The target is the transcriptional regulator MraZ from Rhodospirillaceae.

Target sequence: MALFLSTFVNKVDKKGRVSVPAPFRTALAEQPYAGILAYRSLHGPWIEAAGIDRLQKFSDELEQLDPDRPEEAERYTLLSTLLGETYQLAWDEGGRVLLPQPLLDYAGIGEEAAFVGQGKHFLIRDPSQQRAIVEATIASRLEAKKSKDSPPKAPSPGRD

Starting minibinder: GLEQKVKEAKGAYQRARKNFKKKAEKFEKAPKKYIGNDDEEKPKELRREYNEAKQISLGALLTMLRANYHWKQAKEELREARAQQ

Computed backbone of the complex, before any changes:
Amino acid sequence: MALFLSTFVNKVDKKGRVSVPAPFRTALAEQPYAGILAYRSLHGPWIEAAGIDRLQKFSDELEQLDPDRPEEAERYTLLSTLLGETYQLAWDEGGRVLLPQPLLDYAGIGEEAAFVGQGKHFLIRDPSQQRAIVEATIASRLEAKKSKDSPPKAPSPGRD
Amino acid sequence: GLEQKVKEAKGAYQRARKNFKKKAEKFEKAPKKYIGNDDEEKPKELRREYNEAKQISLGALLTMLRANYHWKQAKEELREARAQQ
């Protein structure tokens, strides 16, 4: 089972080629595909990437959903779209993939890309975006600790 | 029976896996344009061929994933039937 840890920053050449970190390529060595499976994240403007085993989990869930049932239709559409928008990016003998321009544009990636391990998948982000997100996350967590003596604020119910 | 269902599902997965490797290799060899792929001036036939190979490879991938799911389900059914003895 593939496991992706740590953050690596690699240069993106003029054609859009970038090295996939060696630890991430090693994590994918047993799959029947020498490359990564990438798609536009629905959680923000960055690329999500994984191996076949993670997409297998999405496809398995899709098989169990009934798109004609209203409570399942949104999840079915989400997974179906994600699988259908997947890019197959084979790496070359040097471990580089070519990031298509639509992915580069979506993620705002210029001359460097950050490969960010997330456990069973990884992200491909602009490095300054990654730094900003990490700094904002740490700041938010430290502020929550300062509020430790206050009761937790319950989220408001009620969306239309 | 359930043993035959598992055998047939395994065969379907193995065929789908082989087909995916073939289609993915063919797509890997298709002409590529990385910068401006959708907004560059290029022959319509080459763009069409690239898009077709991409779609065929993705379809083969999805077929392999579904075949693996059905094989796993068949194995689980057999295991559950044996455990109820």

All structures and outcomes here are computed predictions, not measurements, and real binding may differ.

## Variant 1: Y34G

Y34G, in the binder's first helix, is strongly disfavored by the calculation. Tyr34 has no consistent contact with the target, yet with glycine the binder can no longer be placed reliably. Contacts don't explain this, though a flexible glycine may destabilize the helix. The starting design remains the incumbent.

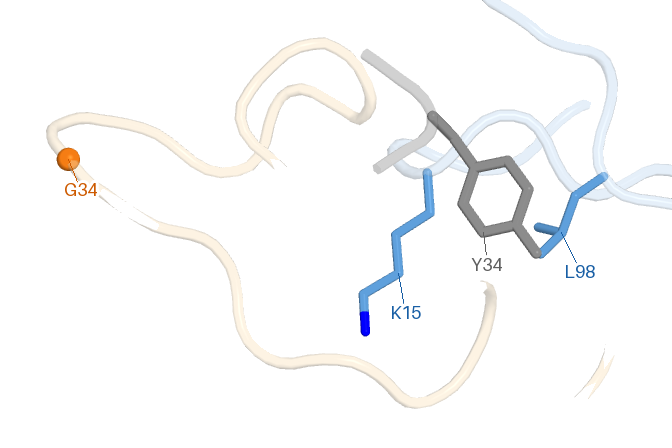
Y34G overlaid on the earlier pose, with the old residue in gray, the new one in orange and target Lys15 and Leu98 in blue. Dashes in these pictures mark polar contacts in a single prediction; the text counts only contacts that most of the models share.

## Variant 2: K54R

K54R, in helix 2, improves predicted binding and becomes the incumbent. Lys54 only grazes target Tyr87 and Gln88, whereas arginine lies against Tyr87 and hydrogen-bonds to the backbone of target Thr86. Its longer reach and flat guanidinium group probably allow both. Binder Phe27 also gains contact with target Gln88.

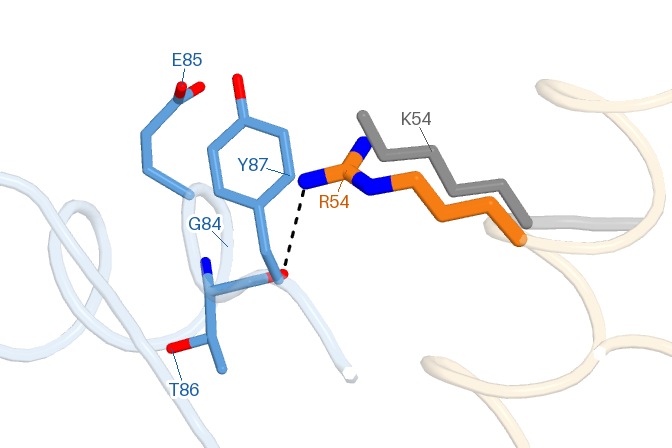
K54R beside target Gly84, Glu85, Thr86 and Tyr87.

## Variant 3: S57T and K72R

S57T with K72R, both in helix 2, comes out far behind in the prediction. In the incumbent, Ser57 hydrogen-bonds to target Gln88 and Lys72 forms a salt bridge with target Asp60. Both replacements are conservative, but the variant has no dependable binding geometry, and either could be responsible.

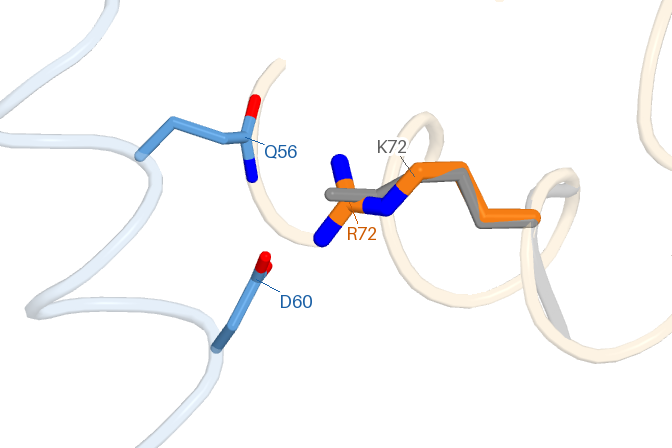
K72R overlaid on the earlier pose, near target Gln56 and Asp60.

## Variant 4: E45K and L58V

With E45K and L58V in helix 2, predicted binding is greatly reduced. Position 45 has no lasting target contact in either form. Leu58 rests on target Gly84 and makes a backbone hydrogen bond to target Gln88, while valine only skims that region. The bond from binder Arg54 to target Thr86 disappears, as does the contact of binder Leu61 with target Ile52. Valine may be too short, though its effect is not isolated.

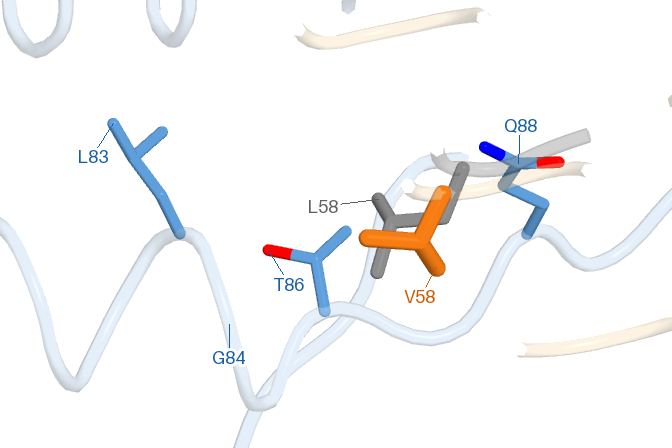
L58V with target Leu83, Gly84, Thr86 and Gln88.

## Variant 5: G11A and L58Y

The combination of G11A and L58Y is favored by the calculation, and both are carried forward. Tyr58 keeps the backbone hydrogen bond to target Gln88, fits against target Leu37, Leu55, Thr86 and Gln88, and hydrogen-bonds to the backbone of target Leu83. A ring with a polar tip seems well matched to these mixed surroundings.

Binder Phe20 gains contact with target Pro32, and binder Phe27 with target Leu89 and Ala90. In exchange, binder Arg54 loses its bond to target Thr86, and binder Leu62 leaves target Leu83. Ala11, like the glycine before it, has no regular target partner, but it could stabilize helix 1, so the credit cannot be assigned.

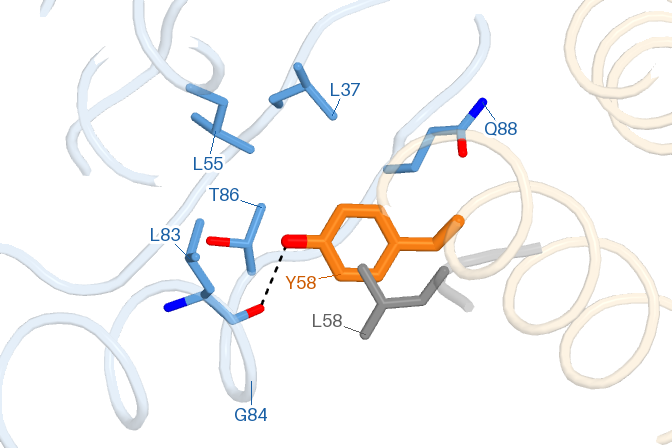
L58Y among target Leu37, Leu55, Leu83, Gly84, Thr86 and Gln88.

## Variant 6: L65M and R66H

The helix 2 pair L65M and R66H is predicted to bind much worse. Leu65 normally sits against target Leu55, Gln56 and Ser59, with a backbone hydrogen bond to Gln56, and Arg66 leans on target Glu63. No trustworthy complex emerges for the variant, so it is unclear which interaction matters more.

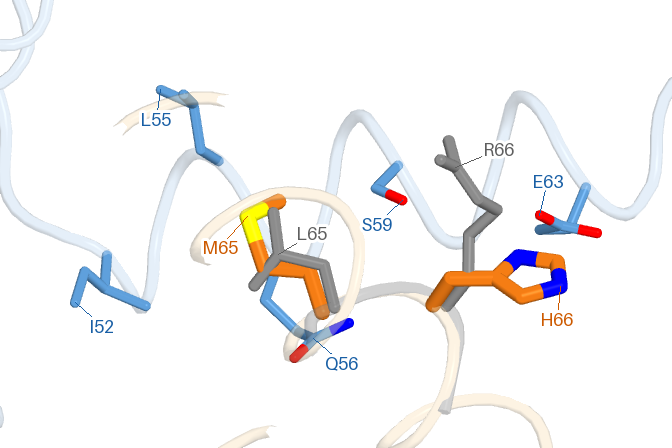
L65M and R66H overlaid on the earlier pose, with target Leu55, Gln56, Ser59 and Glu63.

## Variant 7: P31A

P31A, in helix 1, comes out ahead in the prediction and is the new incumbent. Pro31 has no stable target contact, and alanine merely brushes target Ala90. The gains are nearby: binder Lys32 forms a salt bridge with target Glu93, binder Tyr34 meets target Leu98, and binder Ile35 meets target Arg17. Proline interrupts helical hydrogen bonding, so removing it plausibly lets this stretch settle onto the target.

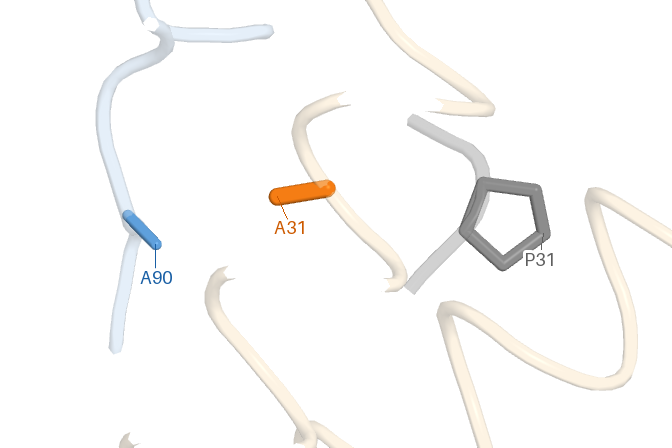
P31A near target Ala90, with the old binder overlaid on the new pose.

## Variant 8: L61Y

L61Y, in helix 2, sharply reduces predicted binding. Tyrosine touches target Leu37 and Ile52 just as leucine does, but binder Tyr58 loses its hold on target Leu37 and Leu55. A second ring one turn away probably crowds Tyr58, and its hydroxyl may suit this hydrophobic patch poorly.

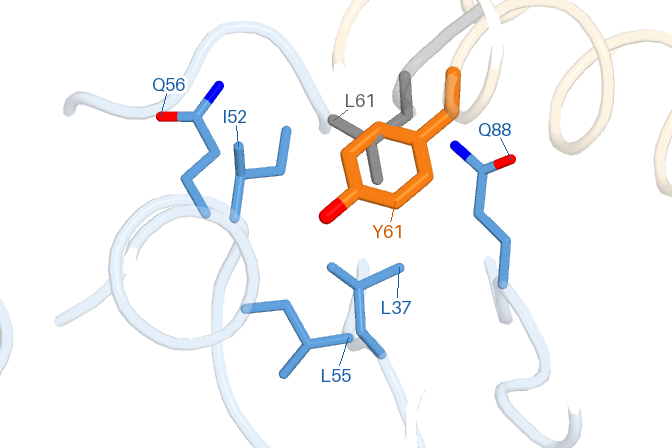
L61Y with target Leu37, Ile52, Leu55, Gln56 and Gln88.

## Variant 9: I35K and Y58R

Together, I35K and Y58R are heavily disfavored by the calculation. In the incumbent, Ile35 nestles among target Arg17, Asp92, Arg96, Val97 and Leu98, while Tyr58 covers target Leu37 and Leu55. The variant cannot be positioned with confidence. Lysine near those arginines and arginine against those leucines are both plausible liabilities, but they are not tested separately.

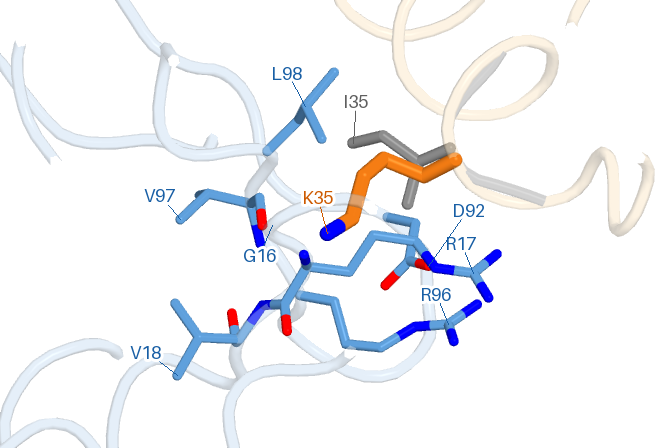
I35K overlaid on the earlier pose, among target Arg17, Asp92, Arg96, Val97 and Leu98.

## Variant 10: S57E

S57E falls far behind the incumbent in the prediction. Glutamate still touches target Gln88 but lacks serine's hydrogen bond to it. Helix 1 suffers too: binder Phe27, Glu28 and Lys32 lose interactions with target Leu89, Ala34 and Asp92, respectively, although binder Met64 gains target Ile52. The site seems to need a small hydrogen-bonding side chain.

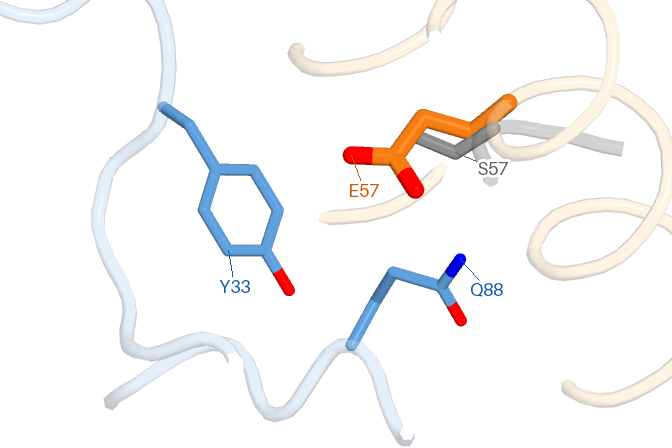
S57E next to target Tyr33 and Gln88.

## Variant 11: L65K and N68L

Predicted binding drops steeply with L65K and N68L in helix 2. Leu65 and Asn68 both engage target Gln56 through packing and hydrogen bonds, and neither replacement keeps a persistent target contact. Binder Tyr58 also loses target Leu37, while binder Tyr50 picks up target Leu98. Reversing the nonpolar and polar pattern likely unseats this part of the helix.

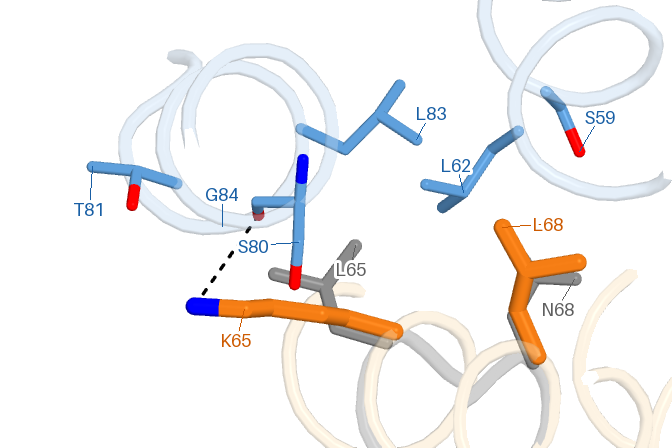
L65K and N68L with target Ser59, Leu62 and Leu83, the old binder overlaid on the new pose.

## Variant 12: E28D and K42R

E28D in helix 1 and K42R in the loop leave predicted binding essentially unchanged, so the incumbent stays. Glu28 contacts target Tyr33 and hydrogen-bonds to the backbone of target Ala34, whereas the shorter aspartate only grazes target Trp91. Arg42 keeps lysine's contact with target Lys15 but brings its charge close to that residue and target Arg17. Binder Lys32 loses its salt bridge, and binder Ile35 some packing. The contacts don't explain why this costs so little.

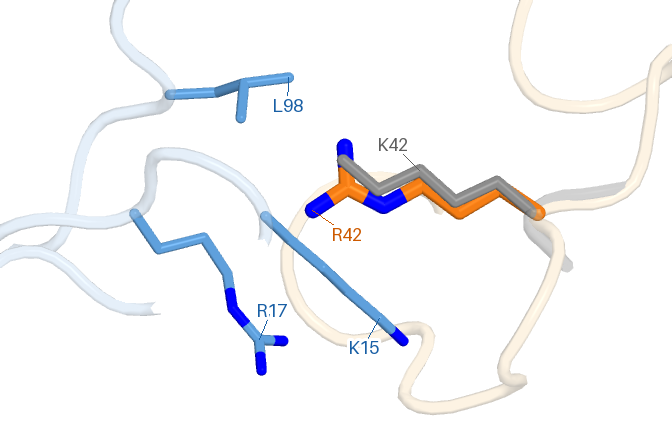
K42R near target Lys15, Arg17 and Leu98.

## Variant 13: A24V and D38V

A24V with D38V comes out about level in the prediction and is not kept. In helix 1, Val24 makes firmer contact with target Tyr33 than alanine does. In the loop, Val38 trades a salt bridge with target Arg17 for packing against target Lys15 and Arg17. Binder Phe20, Lys32 and Ile35 lose interactions with target Tyr33, Glu93 and Leu98, respectively, so gains and losses may cancel.

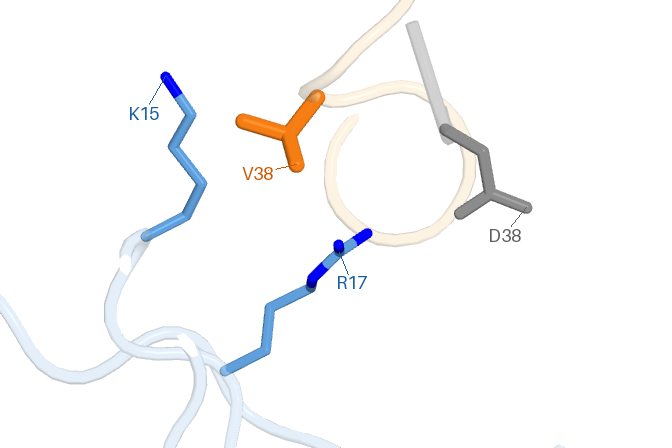
D38V beside target Lys15 and Arg17, with the old binder overlaid on the new pose.

## Variant 14: K32Q and L61F

The variant carrying K32Q and L61F is predicted to bind worse. Gln32 stays against target Asp92 and Glu93, exchanging the salt bridge for a hydrogen bond to the Glu93 backbone. Phe61 keeps target Leu37 and Ile52 and reaches target Leu55, which binder Tyr58 loses. Either the missing charge or competition between the rings could account for this.

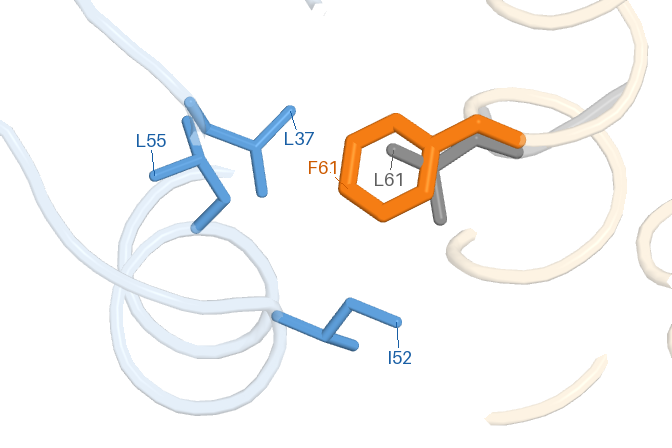
L61F against target Leu37, Ile52 and Leu55.

## Variant 15: R17F and S57V

The calculation strongly disfavors R17F combined with S57V. The binder's own Arg17, in helix 1, has only marginal contact with target Pro32, while Ser57 hydrogen-bonds to target Gln88. The variant has no reliable bound arrangement. Valine's lack of a hydroxyl is a reasonable suspect, since the Thr57 and Glu57 variants also fare badly, but R17F may contribute.

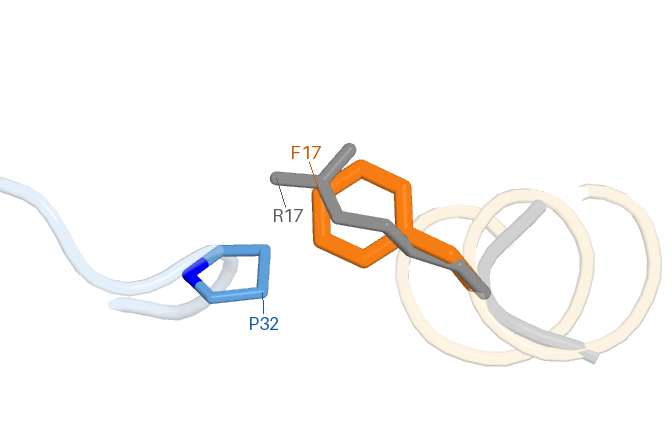
R17F overlaid on the earlier pose, near target Pro32.

## Variant 16: E28D

E28D alone makes no appreciable difference to predicted binding and is not adopted. Aspartate again gives up target Tyr33 and Ala34 for a faint touch on target Trp91, and binder Lys32 slips off target Asp92. The hydrogen bond made by Glu28 therefore appears dispensable.

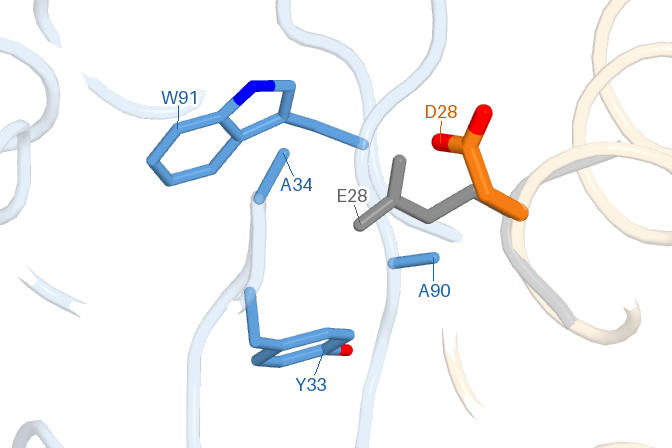
E28D with target Tyr33, Ala34, Ala90 and Trp91.

## Variant 17: I35M and K42D

I35M plus K42D roughly ties in the prediction, leaving the incumbent in place. Met35 retains the backbone hydrogen bond to target Arg17 and the packing with target Arg17, Val97 and Leu98, but not with Asp92 or Arg96. Asp42 lets go of target Lys15, and binder Tyr50 gains target Leu98. Another hydrophobic side chain seems able to do most of isoleucine's job.

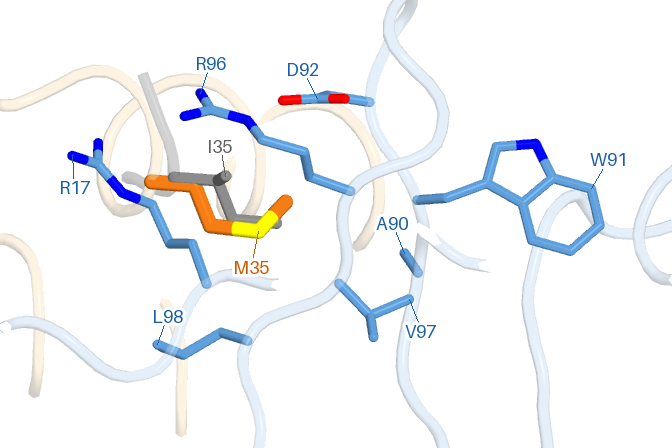
I35M among target Arg17, Asp92, Arg96, Val97 and Leu98.

## Variant 18: L61F

On its own, L61F reduces predicted binding. Phenylalanine again adds target Leu55 to leucine's contacts while binder Tyr58 loses it, so the setback does not require K32Q. Both aromatics tried at position 61 take contacts away from Tyr58, suggesting that extra bulk here comes at a neighbor's expense.

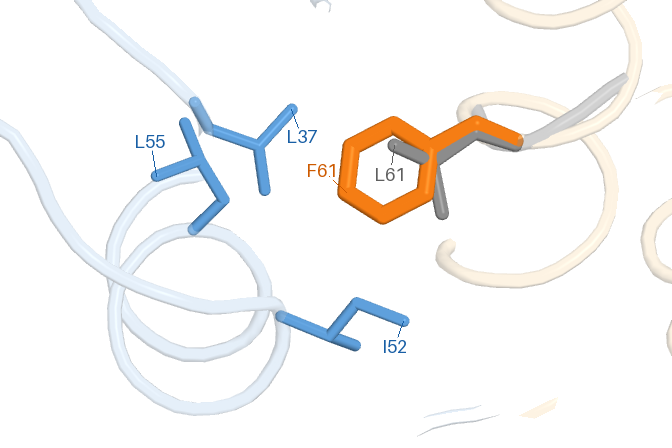
L61F with target Leu37, Ile52 and Leu55.

## The best design and what the target wants

The overall best is variant 7, which carries G11A, P31A, K54R and L58Y. It is predicted to bind far better than the start, with a confidently modelled interface.

Final sequence: GLEQKVKEAKAAYQRARKNFKKKAEKFEKAAKKYIGNDDEEKPKELRREYNEARQISYGALLTMLRANYHWKQAKEELREARAQQ

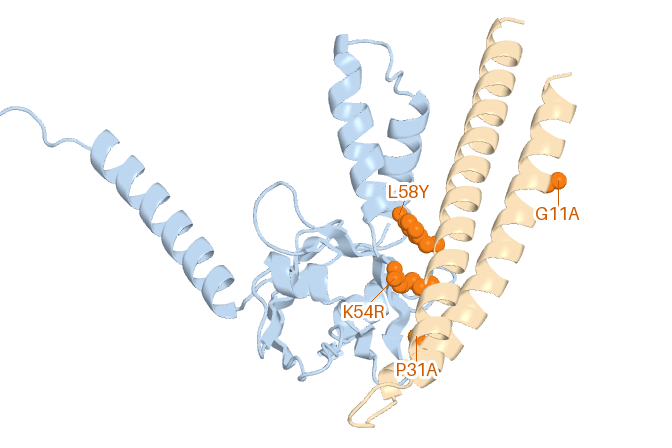
The final complex, with the target in pale blue, the binder in pale orange and the side chains that differ from the start as orange spheres.

On helix 2, the predictions favor tyrosine at binder position 58, where it covers target Leu37 and Leu55 and hydrogen-bonds to the target backbone. Around it they favor arginine at 54 against target Tyr87, a small serine at 57 bonded to target Gln88, and leucine at 61 on target Leu37 and Ile52. Farther along, binder Leu65 and Asn68 hold target Gln56, and binder Tyr69 and Lys72 meet target Asp60, although none of these is tested alone.

On helix 1, binder Phe20 and Phe27 supply aromatic packing. The predictions favor alanine over proline at 31, with a hydrophobic residue at 35 facing target Val97 and Leu98. Binder positions 24 and 28, and 38 and 42 in the loop, tolerate the replacements tried.

The calculation argues most directly against glycine at binder position 34, glutamate at 57 and aromatics at 61. Paired replacements also caution, less conclusively, against beta-branched residues at 57 or 58 and positive charges at the packing positions 35, 58 and 65.